# Mutations in a nanobody designed against the ribosomal silencing factor RsfS

Target, RsfS from Gammaproteobacteria: MTKLLTAAELKDLALASIEELKAQDITVLDVRGKASFTDFMIVASGTSDRHLKAMSNQIHIDAKAAGNPPLSTEGEDTRNWILVDLGDVIVHLMRPEVREMYEIEKLWRIGGNMRTSNHSA

Starting nanobody: QVQLVESGGGLVQAGGSLRLSCAVSGRTSRIITVGWFRQAPGKEREFVAGISLIDGSTYVADSAKGRFTISRDNAKNSVYLQMDSLKPEDTALYYCAAGAVSLYTFRRSISNIDYWGQGTQVTVSS

A model of the two together, with the target as the first chain:
Amino acid sequence: MTKLLTAAELKDLALASIEELKAQDITVLDVRGKASFTDFMIVASGTSDRHLKAMSNQIHIDAKAAGNPPLSTEGEDTRNWILVDLGDVIVHLMRPEVREMYEIEKLWRIGGNMRTSNHSA
Amino acid sequence: QVQLVESGGGLVQAGGSLRLSCAVSGRTSRIITVGWFRQAPGKEREFVAGISLIDGSTYVADSAKGRFTISRDNAKNSVYLQMDSLKPEDTALYYCAAGAVSLYTFRRSISNIDYWGQGTQVTVSS
């Protein structure tokens, strides 16, 4: 009977989960119109592997309670990069050095188009 | 830009083996999953196998489970599909594919794939 969250509500839920645990350098990317598989991407840094795991766990708890349990989680064993796939929202939790290396958020800014007007106008 | 180049296809007798290779080049720091799809004549392109670049986990489609193995050589930036116990129904054009998506999302739909190779033909004779 619980109403499913919209993509924007799910994005805000995931943000609140990691903000509660003091995620660092949070970037939110609206990828509607750029990607077919999700609506929002969140990229955030953590200070340690325990910090990354804690944030991932909080997302799992909060998303499950809201009726949107994660579809998958990858990288929990890496200690430096965890991907939580919520469907409409994908969350990347990374150590800063790995985040710099892989440039995931730059891919979704496509051609250097920052957040100036790339989503629907 | 990511470029994917397949090799290793060919004609093989049923019960035989082939190893497909996919050389991955370009901005590889922007992909998370690499894998293989195939398309037989008159059929839609379907997922075969994939590997996560985050943690190395793999997934093989049910039709190929136990016969195909996917692996990666980080030093050569290459992904391999070892195909054993080949059957005539495995005859298809095999495509290397890559995307900035989880392995879960990658295997669910071709619409989730960002990059495609040109394909390599595998023909299995009876």

The site comprised a set of RsfS strands (L71, S72, E74, W81, L83, D85), neighbouring loop residues (F37, G75) and helical residues including Y102 and I104. The nanobody's CDR1 lay against target W81, Y102 and I104, CDR2 around target E74, and CDR3 across the strands and target F37. Numbering is sequential along each chain and follows no antibody scheme. All structures and outcomes here were computed, and no affinity was measured.

## 1. S52A and V101I

Carrying S52A and V101I, the binder was predicted to bind about as well as the starting design, which remained the working design. In CDR2, A52 lacked the hydroxyl that had hydrogen-bonded to target E74, while in CDR3, I101 rested on target F37 as valine had. Binder R27 gained a salt bridge to target E103 and binder D55 no longer sat close to the like charge of target E74, which may have offset the lost bond.

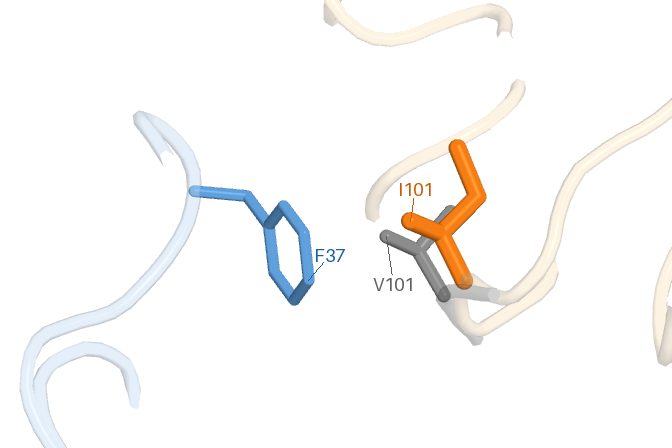
V101I beside target F37, with the old side chain gray, the new one orange and target residues blue. Here and below, any dashes link polar atoms that lie close in one sampled model; the text counts only contacts that most of the models share.

## 2. D55E and S111L

Following D55E and S111L, predicted binding was far weaker, and no reliable pose emerged. D55 in CDR2 had fitted against target G75 and hydrogen-bonded to its backbone, whereas S111 in CDR3 had only grazed target S36. The longer glutamate may have overshot that backbone, but the bulkier leucine could also have been responsible.

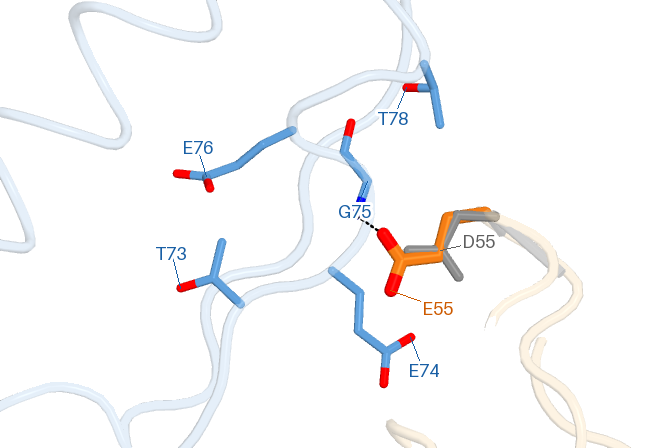
D55E near target E74, G75 and T78.

## 3. S29G

S29G left predicted affinity essentially unchanged and was not kept. This CDR1 position traded packing on target Y102 for a backbone-to-backbone hydrogen bond with target E103, which also formed a salt bridge with binder R27. The serine side chain appeared dispensable.

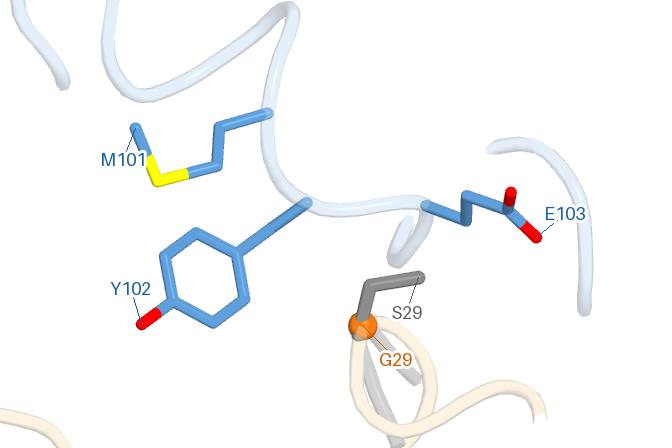
S29G near target M101, Y102 and E103.

## 4. R30A and A100P

The R30A/A100P variant was a stronger predicted binder and became the working design. R30 in CDR1 had only brushed target Y102, E103, K106 and L107, whereas alanine packed on L107. In CDR3, the glancing contacts of A100 gave way to a proline seated on target F37 and W108, although binder T105 lost its packing on F37. Compact nonpolar side chains plausibly suited this hydrophobic patch, but neither mutation was tried alone.

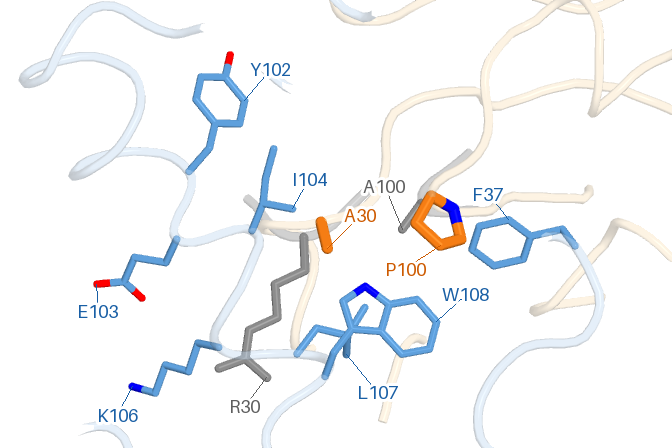
R30A and A100P with target residues including F37, L107 and W108.

## 5. L103P and Y115K

With L103P and Y115K, predicted binding fell sharply and the binder could not be placed with confidence. The backbone of L103 in CDR3 had hydrogen-bonded to target E74, and proline, which has no amide hydrogen, cannot donate such a bond. This was a likely cause, although lysine also replaced an aromatic ring lying at the edge of target L107.

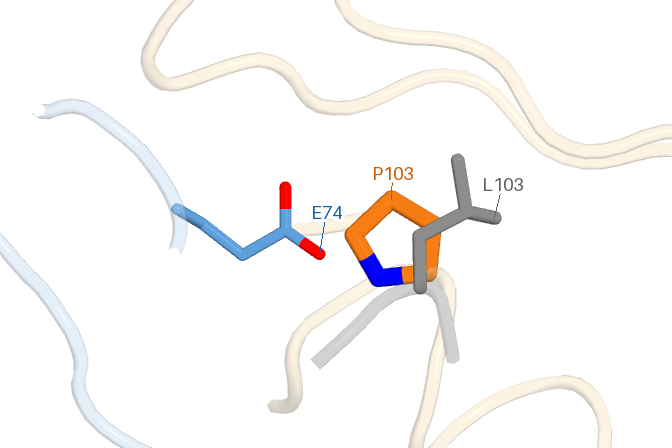
L103P beside target E74.

## 6. S102E and Y104R

Carrying S102E and Y104R in CDR3, the binder had a much weaker predicted interaction and no dependable pose. S102 had hydrogen-bonded to target D85, and Y104 had lain on target L71 and S72. Glutamate would bring a negative charge against D85, and arginine would give up the aromatic packing, so either could explain the decline.

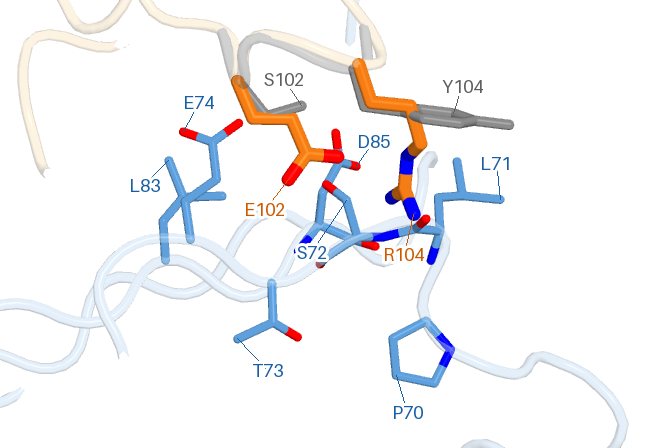
S102E and Y104R laid onto the earlier design's pose, near target L71, S72 and D85.

## 7. N112T and Y115F

Following N112T and Y115F, the binder was predicted to bind more strongly, and both CDR3 mutations entered the working design. T112 packed on target F37, which asparagine had only skimmed. F115 packed on target M114, where tyrosine had made just a faint contact with target L107. The added nonpolar contact may have outweighed the loss of a backbone hydrogen bond from binder S111 to target S36.

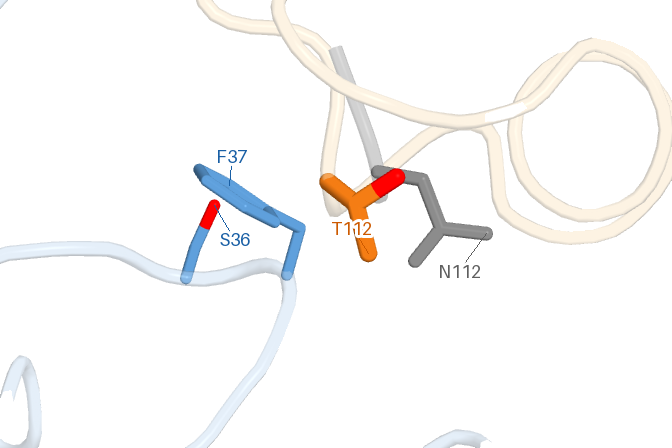
N112T beside target S36 and F37.

## 8. T105N and D114R

T105N with D114R caused a large decline in predicted affinity. N105 kept the hydrogen bond to target D85 and also packed on target F37, while R114 made only marginal contacts, as the aspartate had. Elsewhere, binder S102 lost its hydrogen bond to target D85 and binder P100 came off target F37. These losses may have mattered more than the gains, which included a backbone hydrogen bond from binder Y104 to target E74.

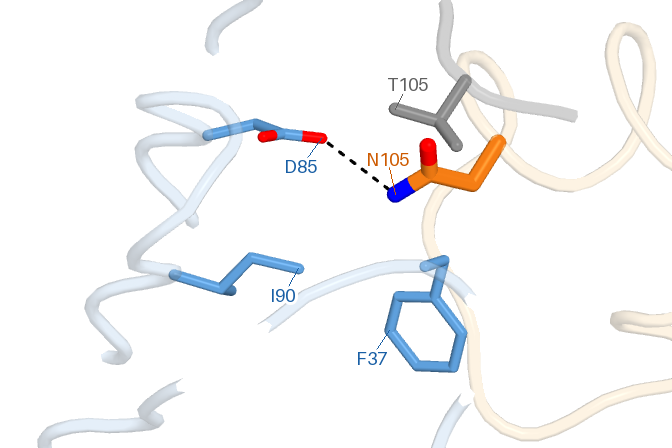
T105N among target F37, D85 and I90.

## 9. S29Y and I113S

The S29Y/I113S variant was about as effective a predicted binder as the working design and was not adopted. Despite its size, Y29 only grazed target Y102, E103, I104 and K106, and neither residue at binder position 113 held a steady contact. Both positions seemed peripheral.

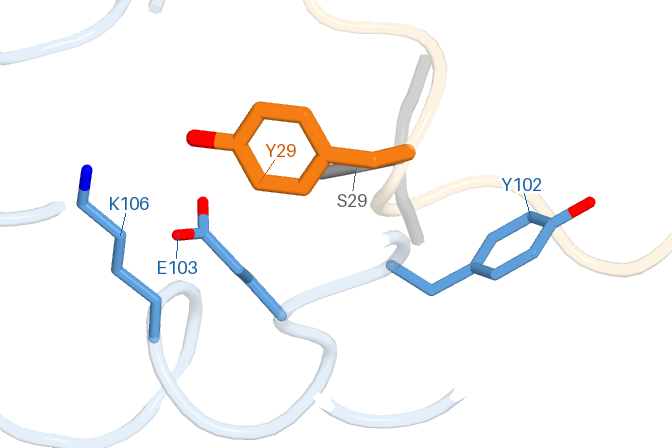
S29Y near target Y102, E103 and K106.

## 10. D55F and P100L

For D55F and P100L, the predicted direction was steeply downward, with no credible pose. Phenylalanine removed an acid near target E74, but its side chain could not hydrogen-bond to the backbone of target G75. Leucine replaced the rigid proline that had packed on target F37 and M114. Either loss could have unsettled the interface.

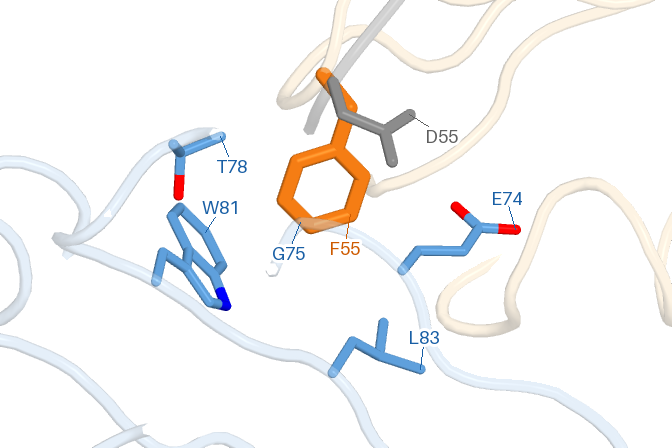
D55F near target E74, G75, T78 and W81.

## 11. S29Y and D114W

Carrying S29Y and D114W, the binder formed a weaker predicted interaction than the working design. Y29 packed on target Y102. W114 spread over target L107, W108, G111, M114 and R115 and made a backbone hydrogen bond with target T116. However, the pose shifted, pulling binder P100 off target F37 and loosening binder S102 from target D85. Since S29Y had been tolerated in variant 9, the tryptophan probably gained its contacts at the expense of the central fit.

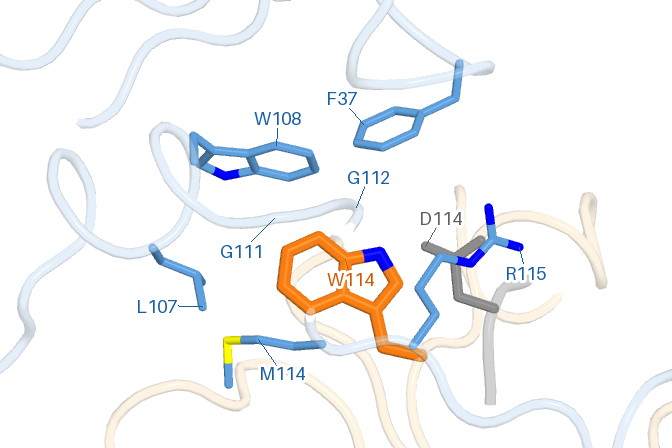
D114W among target residues including L107, W108, M114 and R115.

## 12. I54K and Y104H

Following I54K and Y104H, modelled binding was much weaker, and no pose was well supported. I54 in CDR2 had covered target W81 and L83, a hydrophobic surface poorly suited to a charged lysine. Histidine offered a smaller, more polar ring than tyrosine to target L71 and S72. The two effects could not be separated.

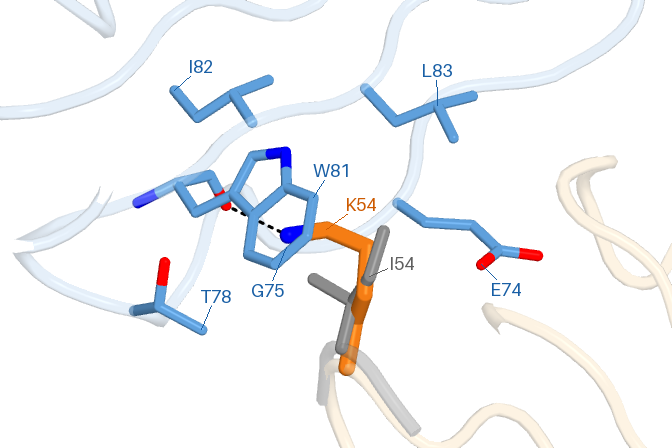
I54K near target E74, W81 and L83.

## 13. I54V and S102R

I54V with S102R greatly reduced predicted affinity and left the pose uncertain. Valine offered less surface to target W81 and L83. Arginine could in principle pair with target D85, but is far larger than the serine that had bonded there. Both substitutions tried at binder position 102 were long and charged, suggesting limited room, though each came with a second mutation.

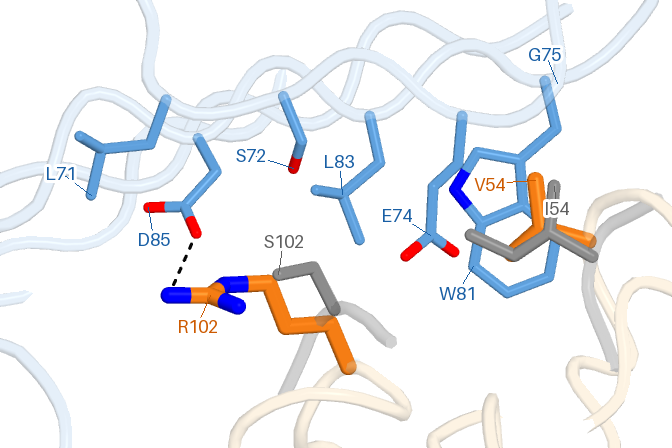
S102R and I54V near target W81, L83 and D85.

## 14. R27G and I32K

The R27G/I32K variant, altered in CDR1, was a far weaker predicted binder. R27 had packed on target L107 and I32 on target L83. The binder took a different pose, in which G27 had no stable contact and K32 merely brushed target Q58. Losing both contacts with leucines, and introducing a charge at one of them, probably disfavored the original orientation.

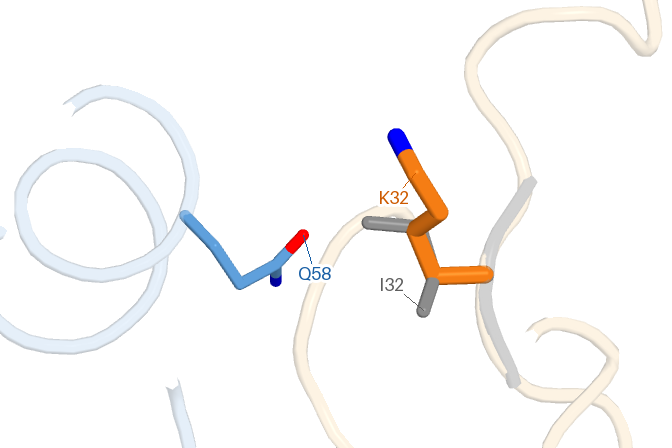
I32K with target Q58, the old binder laid onto the new pose.

## 15. T112N

The reversion T112N produced no clear change in predicted binding, and threonine was retained. Asparagine gave up the packing on target F37, but binder S111 regained its backbone hydrogen bond to target S36. This apparently even trade suggested that Y115F had supplied most of the gain in variant 7.

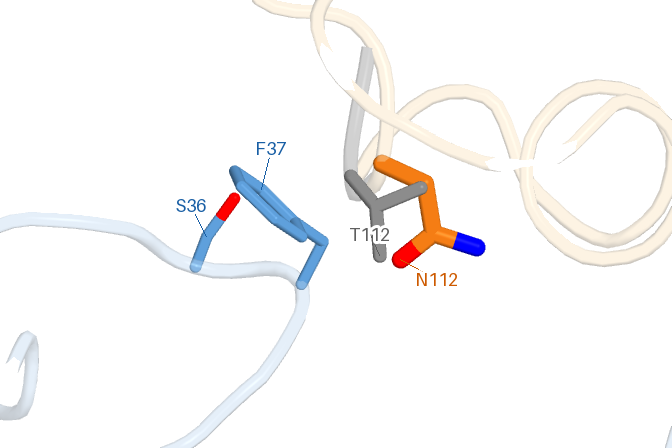
T112N beside target S36 and F37.

## 16. V101G

Carrying V101G, the binder formed a stronger predicted interaction, and the mutation was kept. Glycine gave up most of valine's contact with target F37, while binder I32 packed on target W81 and the S111 backbone bonded to target S36. Isoleucine had brought no evident benefit here in variant 1, so bulk seemed unnecessary, and glycine may have let CDR3 settle more favorably.

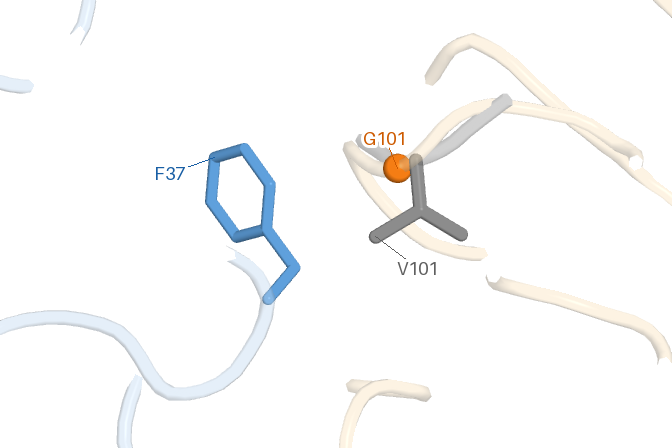
V101G beside target F37.

## The best design and what RsfS favors

Variant 16 was the best overall, combining R30A, A100P, V101G, N112T and Y115F. Its predicted binding was far stronger than that of the starting design, and its interface was modelled with confidence.

Final nanobody: QVQLVESGGGLVQAGGSLRLSCAVSGRTSAIITVGWFRQAPGKEREFVAGISLIDGSTYVADSAKGRFTISRDNAKNSVYLQMDSLKPEDTALYYCAAGPGSLYTFRRSISTIDFWGQGTQVTVSS

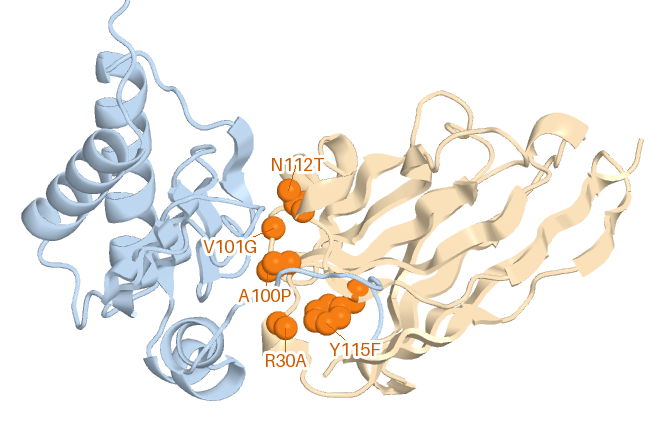
The final complex, with RsfS pale blue, the binder pale orange and side chains that differ from the start as orange spheres.

The predictions favored nonpolar side chains on the target's hydrophobic patches: binder I32 and I54 on W81, I54 also on L83, P100 on F37 and W108, and aromatic Y104 on L71 and S72. Short polar residues suited the acidic strands, with binder S102 and T105 bonded to target D85 and binder S52, perhaps less essential, to target E74. Binder D55 held the backbone of target G75, and the backbone of binder L103 held target E74. Glycine was preferred at binder position 101 and, by inference, phenylalanine at 115, while 29, 112 and 113 tolerated change.

The predictions argued against charges at binder positions 32 and 54, long side chains at 102, proline at 103, replacing D55 or Y104, and bulk at 114, although all of this evidence came from paired mutations. Extra peripheral contact did not help when it disturbed the fit at target F37 and D85.